The target was a hemerythrin-like domain-containing protein from Sorangium. Its binding site, as modelled, combined two stretches of helix and loop that lie far apart in sequence and mix nonpolar side chains with charged ones.

Target sequence: MLDDRNDPLEKLAAAHRSLEENLNDLARAARALGDARGRAAALEGLSGVVAYFERSMSRHQEDEERSLFPRLAVLEAIAPTLERLRQEHKAHQRAINALRAAIERDGGAEAAEVLPQLIDDLRAAYQRHVACEEQEVFPAARRFLQPSAMQGIMHEMETRRGRGGQGNPAKGISGRPHRPGGMRRGP

Starting sequence of the 64-residue minibinder: MKTYEELVKEADPELVEKARKLFGPKTEEEARKFLAQIIRAYRLGVAKDLPDAARLLLNYYKNR

Modelled complex:
Amino acid sequence: MLDDRNDPLEKLAAAHRSLEENLNDLARAARALGDARGRAAALEGLSGVVAYFERSMSRHQEDEERSLFPRLAVLEAIAPTLERLRQEHKAHQRAINALRAAIERDGGAEAAEVLPQLIDDLRAAYQRHVACEEQEVFPAARRFLQPSAMQGIMHEMETRRGRGGQGNPAKGISGRPHRPGGMRRGP
Amino acid sequence: MKTYEELVKEADPELVEKARKLFGPKTEEEARKFLAQIIRAYRLGVAKDLPDAARLLLNYYKNR
């Protein structure tokens, strides 16, 4: 077992491996839509995979946009790339919303026609996006950021997950805290 | 986030002038861009002080 617990870039890369697995699952589920007899089950499976993007990828993108990218944006040479990646995150979110809407709109016949291409396009877009992050952004981070900056990124990522005791309710609140005097959060 | 000019104005003028001299004779626009990067690196905790920020940035660009 490798010990990467204090390396935020390794944590972010692991999220990319999970993303790749879920993109493959998405593509498989979309291909199953072609058989009308299995379409309802395929749509349910597809909806489950889309939920991964709606929850886990939102947290991952927040880690990048609020902790990693701001520290690297001081590098003039990479700042335009970081802004493009932020815009791509917004485009990914719009595509995920469109997939959800198509899944829910009808009994599956129209979705079976359009979803495979939408999913292929999204998969290609994510592949290029992740390649840019891992080939340009993460190496720049390893060259530029000192250990204390890396520790700061890791701390912020942990705080967003509730480890730091923060009470900010911005998103995705789960669990049933029993802490006295702790803040209560909405869904 | 503060503007470029606000960041320069808030920095110690003596340290800003030392950073400018380290950058060397460049266009005014290039000097302002480099100073802004230095100040932002310090403000964001990437560097512990302005000379450290200048050295980190120069080292990064030298080794591209």
């Amino acid at each position: 077992m490798l010990d990467d617990r204090n390396d935020p870039l390794e944590k972010l890369a692991a999220a990319h491996r999970s993303l790749e697995e879920n993109l493959n699952d998405l593509a498989r589920a979309a291909r199953a839509l072609g058989d009308a007899r299995g379409r309802a089950a395929a749509l349910e499976g597809l909806s489950g995979v889309v939920a991964y993007f709606e929850r886990s990828m939102s947290r991952h993108q927040e880690d990048e946009e609020r902790s990693l990218f701001p520290r690297l944006a001081v590098l003039e040479a990479i700042a335009p790339t970081l802004e493009r990646l932020r815009q791509e995150h917004k485009a990914h979110q719009r595509a995920i919303n469109a997939l959800r809407a198509a899944i829910e709109r009808d009994g599956g016949a129209e979705a079976a026609e359009v979803l495979p291409q939408l999913i292929d396009d999204l998969r290609a877009a994510y592949q290029r996006h992740v390649a840019c992050e891992e080939q340009e952004v993460f190496p720049a981070a390893r060259r530029f950021l000192q250990p204390s900056a890396m520790q700061g990124i890791m701390h912020e990522m942990e705080t967003r997950r509730g480890r730091g005791g923060q009470g900010n309710p911005a998103k995705g609140i789960s669990g049933r805290p029993h802490r006295p005097g702790g803040m209560r959060r909405g869904p | 986030m503060k503007t470029y000019e606000e960041l320069v104005k808030e920095a110690d003028p003596e340290l800003v002038e030392k950073a400018r001299k380290l950058f060397g004779p460049k266009t005014e626009e290039e000097a302002r861009k480099f100073l802004a990067q230095i100040i932002r690196a310090y403000r964001l905790g990437v560097a512990k002080d302005l000379p450290d920020a200048a050295r980190l940035l120069l080292n990064y660009y030298k080794n591209r």

One stretch of the target ran from P70 to I78, the other from P139 to Q146. All structures and statements about binding below come from predictions of the interface, and none was checked by experiment. Each round made substitutions in the best binder so far, called the parent sequence.

Round 1 introduced L44R in helix 3 and Y60F in helix 4 of the starting design, which had no reliable placement from which to read contacts. The pair was predicted to strengthen binding and was kept. R44 hydrogen-bonded to the backbone of target P70 and lay against target V74, while F60 settled among target L75, I78, A140, R143 and F144. A ring without a hydroxyl plausibly suited this largely nonpolar patch, although either substitution could have supplied the gain.

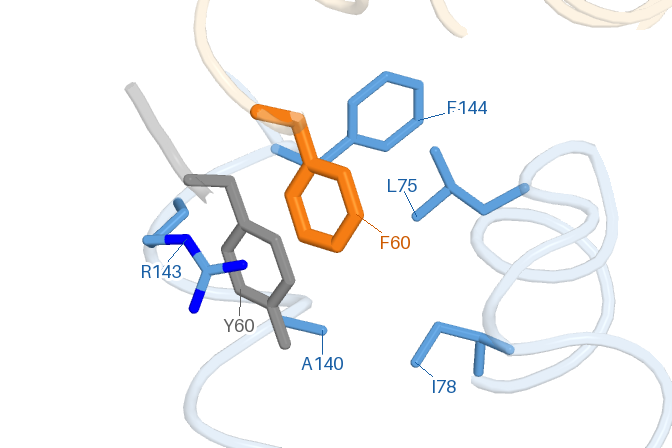
Y60F beside target L75, I78, A140, R143 and F144, with the old side chain gray, the new one orange and target residues blue. Only one of the repeated predictions is pictured each time, with dashes for its possible hydrogen bonds; some don't hold up in repeat predictions, and the text doesn't count them.

Round 2 combined K33Y, A47W, L56N and F60L. In the parent sequence, K33 met target E76, loop residue A47 had no steady partner, L56 lay against target F144 and Q146, and F60 bridged both stretches. The set was expected to hurt badly, and the binder could no longer be placed reliably. A polar residue at 56 and a smaller one at 60 may have weakened the packing around target F144.

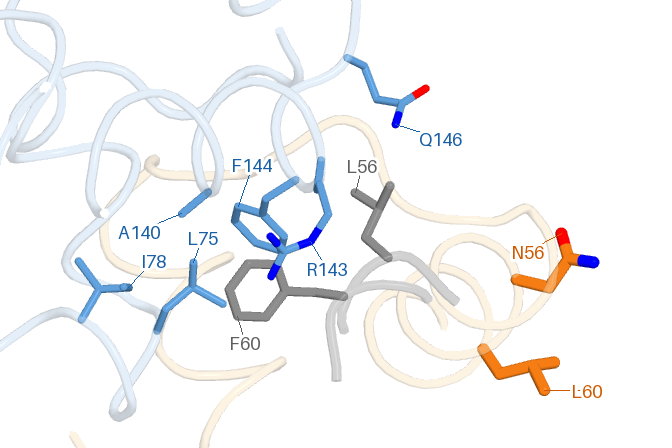
F60L and L56N laid onto the parent's pose, near target L75, I78, F144 and Q146.

In round 3, the substitutions were K33R in helix 3 and D52E and N63W in helix 4. K33 touched target E76, D52 had no lasting contact, and N63 grazed target R143. Predicted binding strengthened, and this variant became the parent sequence. R33 formed a salt bridge with target E76, E52 brushed target Q146, and W63 spread over target P139, A140 and R143. Binder N59 also gained a backbone hydrogen bond to target R143, and binder R64 reached target A77. Both the charge pairing and the broad indole ring probably contributed.

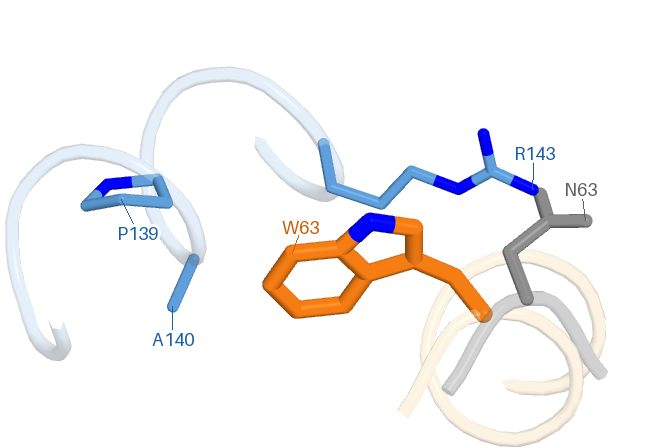
N63W with target P139, A140 and R143.

Round 4 tried Q37A, E52Q, W63D and R64L. Q37, in helix 3, had hydrogen-bonded to the backbone of target E76, and the others held the contacts just described. Together they were predicted to weaken binding greatly. All the new side chains made only glancing contact, and new interactions elsewhere did not compensate. Losing the Q37 hydrogen bond and the tryptophan surface was a likely cause.

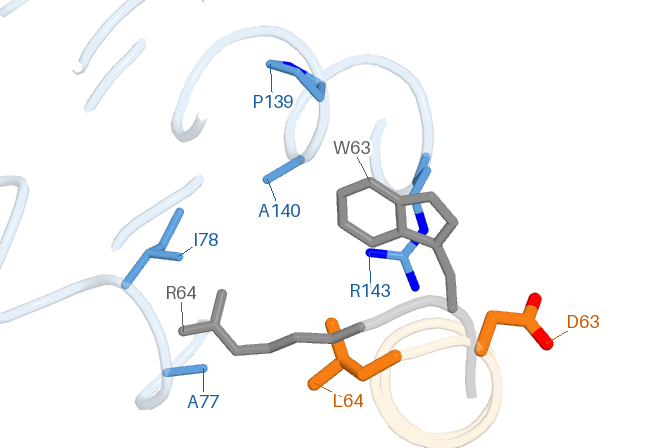
W63D and R64L with target A77, I78, P139, A140 and R143.

Round 5 brought P25V, A41E, F60Y and W63N. P25 sat in a loop without a steady partner, A41 in helix 3 skimmed target V74 and F144, and both aromatic residues touched target A140 and R143. The combination was expected to hurt severely. No dependable complex emerged, perhaps because it reversed both earlier aromatic substitutions while putting a charge beside nonpolar groups.

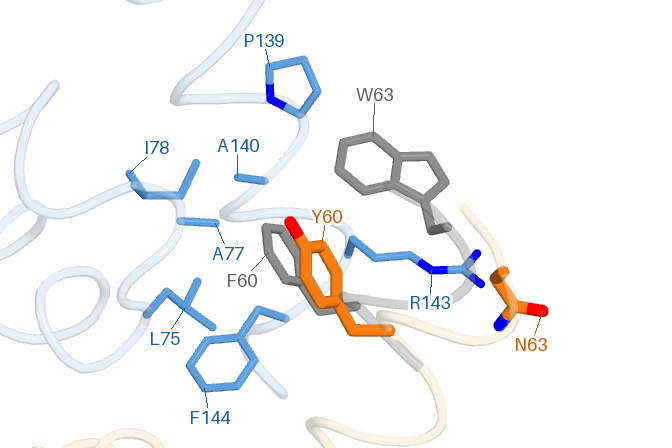
F60Y and W63N superimposed on the parent's pose, with target L75, I78, P139, R143 and F144.

R33K and L56T made up round 6, altering the salt bridge to target E76 and the helix 4 contact with target F144 and Q146. Binding was predicted to weaken sharply, and the binder's position became uncertain. Since an earlier parent had docked with K33, suspicion fell more on threonine, which is shorter, more polar and less suited to a helix than leucine.

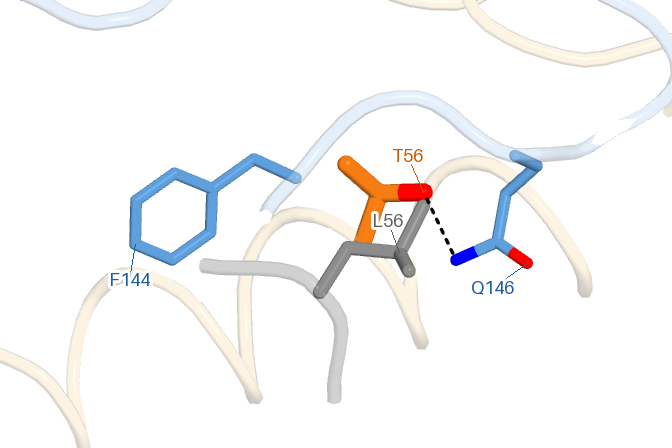
L56T with target F144 and Q146.

Round 7 paired P25L, at a loop position without steady contact, with R40S in helix 3, where arginine had rested on target V74. The pair was expected to help and entered the parent sequence. S40 still met target V74, L25 found no partner, and binder Y61 gained a hydrogen bond to the backbone of target E76. A smaller residue at 40 may have let the helices settle, but the contacts gave no clear explanation.

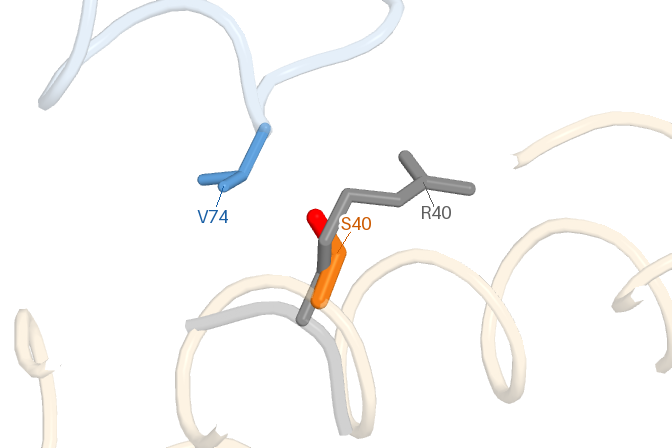
R40S with target V74.

Round 8 changed helix 4 through L57E, F60M and Y61K. L57 had touched target F144, F60 had occupied the central patch, and Y61 had hydrogen-bonded to the backbone of target E76 and A77. The prediction was for much weaker binding, with no credible docking. Removing aromatic rings and adding charges probably disrupted the helix's nonpolar face.

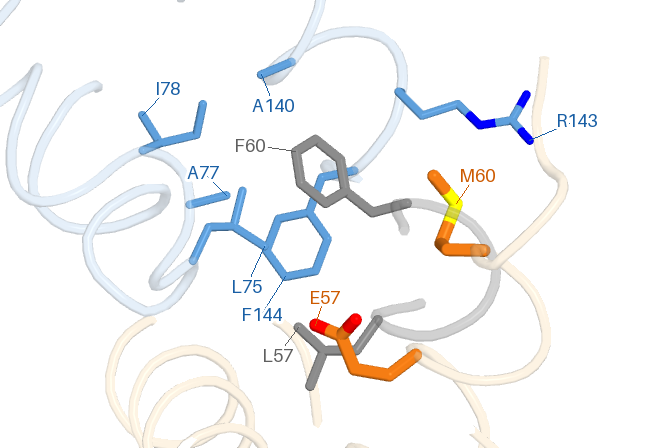
F60M and L57E laid onto the parent's pose, near target L75, A77, I78 and F144.

In round 9, Y4F and A41L replaced a helix 1 tyrosine hydrogen-bonded to target E76 and an alanine lying against target V74. They were expected to hurt greatly, and the model gave no trustworthy arrangement. Phenylalanine lacks the hydroxyl for that bond, and leucine may have crowded target V74; the effects could not be separated.

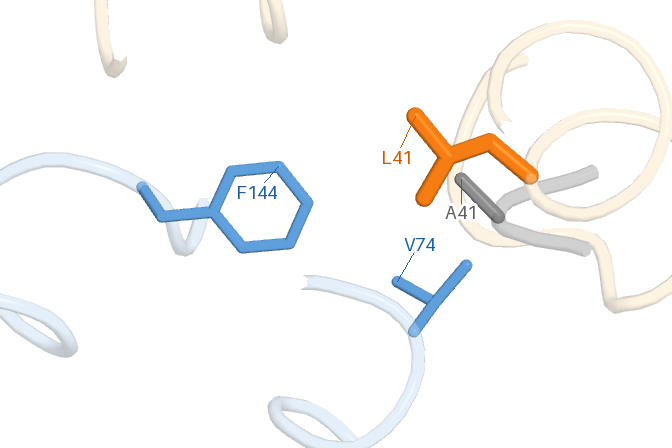
A41L with target V74 and F144.

Round 10 introduced R20M in helix 2, A41T and Y42I in helix 3, and L50F in helix 4. Of the old residues, only A41 steadily touched the target, at V74. The set was predicted to strengthen binding and was carried forward. T41 lightly touched target V74 and F144, while the other new residues had no steady contact. Binder R44 gained packing against target P70, as did binder V46 against target L145. An adjustment within the binder was possible, though the source of the gain remained unclear.

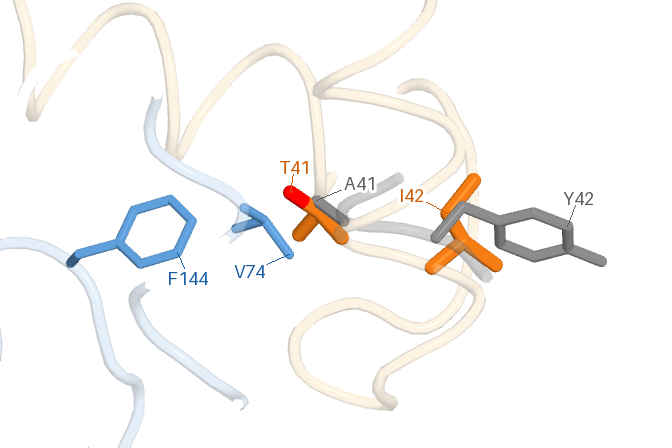
A41T and Y42I with target V74 and F144.

Round 11 made the substitutions T41Y and E52Y, where threonine had grazed target V74 and F144 and glutamate had grazed target Q146. Predicted binding fell steeply, leaving no reliable placement. The space at 41 may have been too tight for a ring.

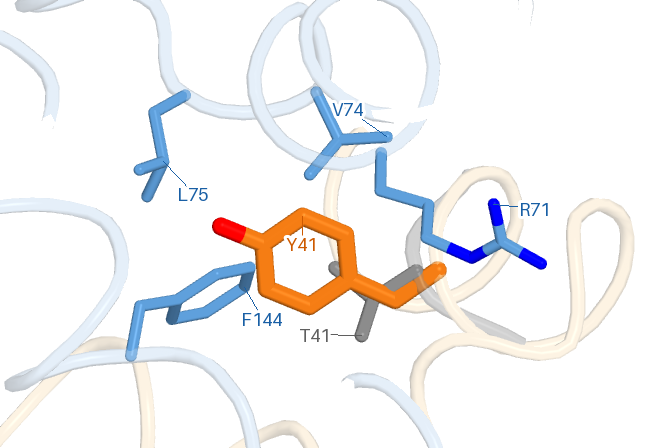
T41Y superimposed on the parent's pose, with target R71, V74, L75 and F144.

Round 12 combined T41A with R44L, replacing the same threonine and an arginine that lay across target P70 and V74. This was expected to hurt considerably. A41 and L44 made only faint contacts, binder N59 lost a hydrogen bond to target R143, and binder W63 lost target P139 and A140. Because earlier parents had tolerated alanine at 41, the loss of arginine's reach seemed the likelier cause.

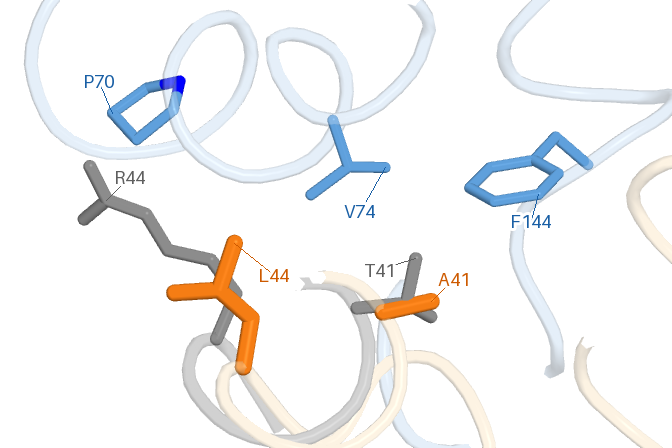
R44L and T41A with target P70, V74 and F144.

Round 13 tested T41M, V46E, E52Q and W63L. T41 and E52 had made light contacts, loop residue V46 had nestled against target R71, F144 and L145, and W63 had covered target P139, A140 and R143. The variant was predicted to bind far more weakly and could not be docked with confidence. A carboxylate beside nonpolar groups and the loss of the indole were both plausible reasons.

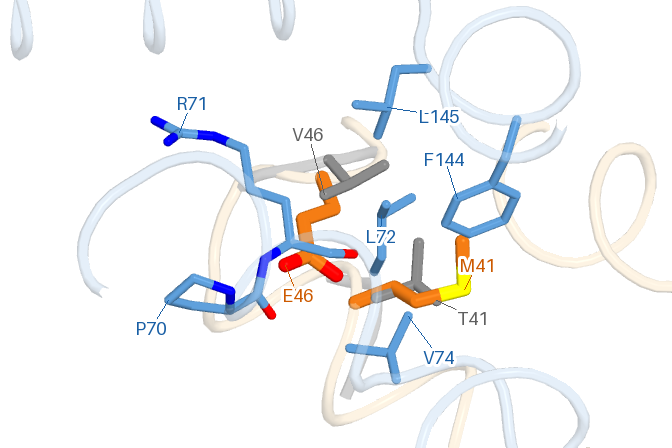
V46E and T41M laid onto the parent's pose, near target R71, V74, F144 and L145.

In round 14, T41I, V46F, L57V and F60Y each replaced a residue bordering target F144. They were expected to hurt severely, and no convincing complex formed in the model. Redistributing bulk around that ring may have spoiled the fit. Every design with Y60 had lacked a reliable placement, though always alongside other differences.

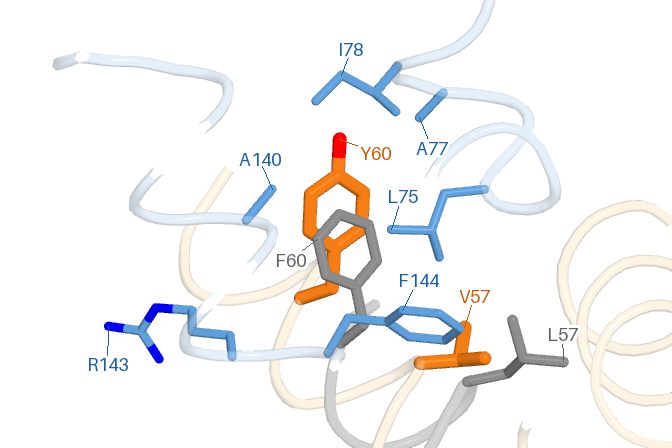
F60Y and L57V with target L75, I78, A140, R143 and F144.

Round 15 applied R44Y and L56I, where arginine had met target P70 and V74 and leucine had met target F144 and Q146. The pair was predicted to weaken binding greatly. Y44 kept target V74 but lost P70, whereas I56 retained leucine's partners. The lost proline contact or isoleucine's different branching may have mattered, but the contacts hardly explained so large an effect.

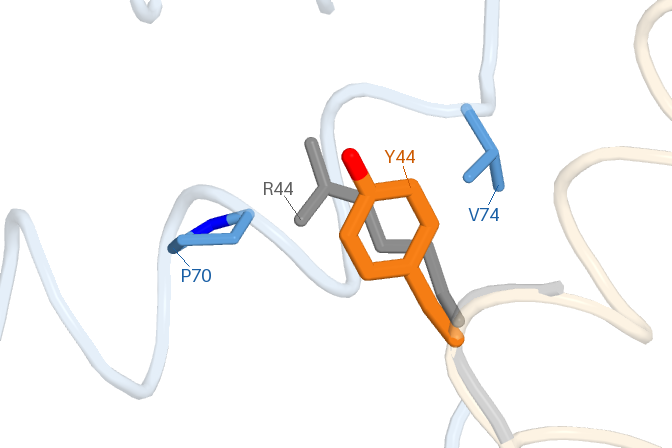
R44Y with target P70 and V74.

Round 16 comprised Q37I, E52Y, N59E and W63L. Q37 and N59 had hydrogen-bonded to target E76 and R143 respectively, E52 had skimmed target Q146, and W63 had lain over target P139, A140 and R143. The set was expected to hurt badly, and the binder's placement became unreliable. Sacrificing polar anchors together with aromatic surface was a likely explanation.

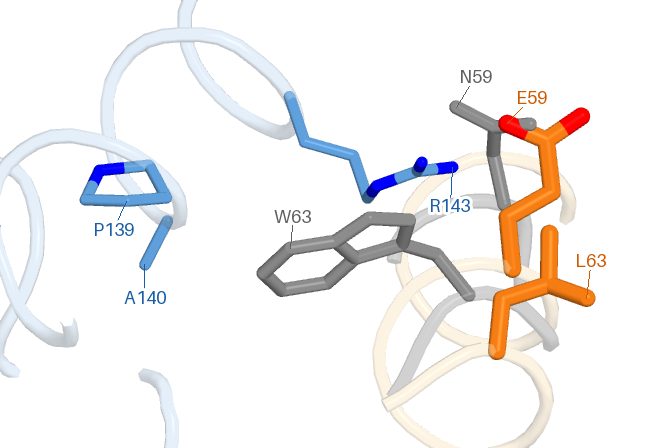
W63L and N59E with target P139, A140 and R143.

The best design was the parent sequence established in round 10, predicted to bind far more strongly than the start and modelled with a confident interface. It carried R20M, P25L, K33R, R40S, A41T, Y42I, L44R, L50F, D52E, Y60F and N63W.

Final sequence: MKTYEELVKEADPELVEKAMKLFGLKTEEEARRFLAQIISTIRRGVAKDFPEAARLLLNFYKWR

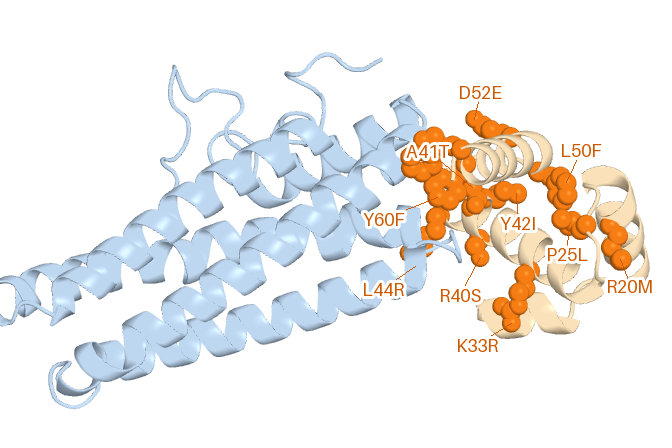
The final complex, with the target pale blue, the binder pale orange and side chains that differ from the start as orange spheres.

The predictions favored a nonpolar binder face centered on F60, with L56, L57 and V46 gathered around target F144 and a broad ring, W63, over target P139, A140 and R143. Polar binder residues framed this face: Y4, Q37 and Y61 hydrogen-bonded to target E76, R33 paired with its charge, and N59 bonded to target R143. Beside target P70 and V74, the favored arrangement was a long arginine at 44 with small residues at 40 and 41.

The predictions disfavored polar or charged replacements at binder positions 46, 56 and 57, bulky residues at 41, smaller ones at 63, tyrosine, leucine or methionine at 60, and removal of the hydrogen bonds to target E76. Because every round changed several residues at once, each of these preferences remained an inference from combinations.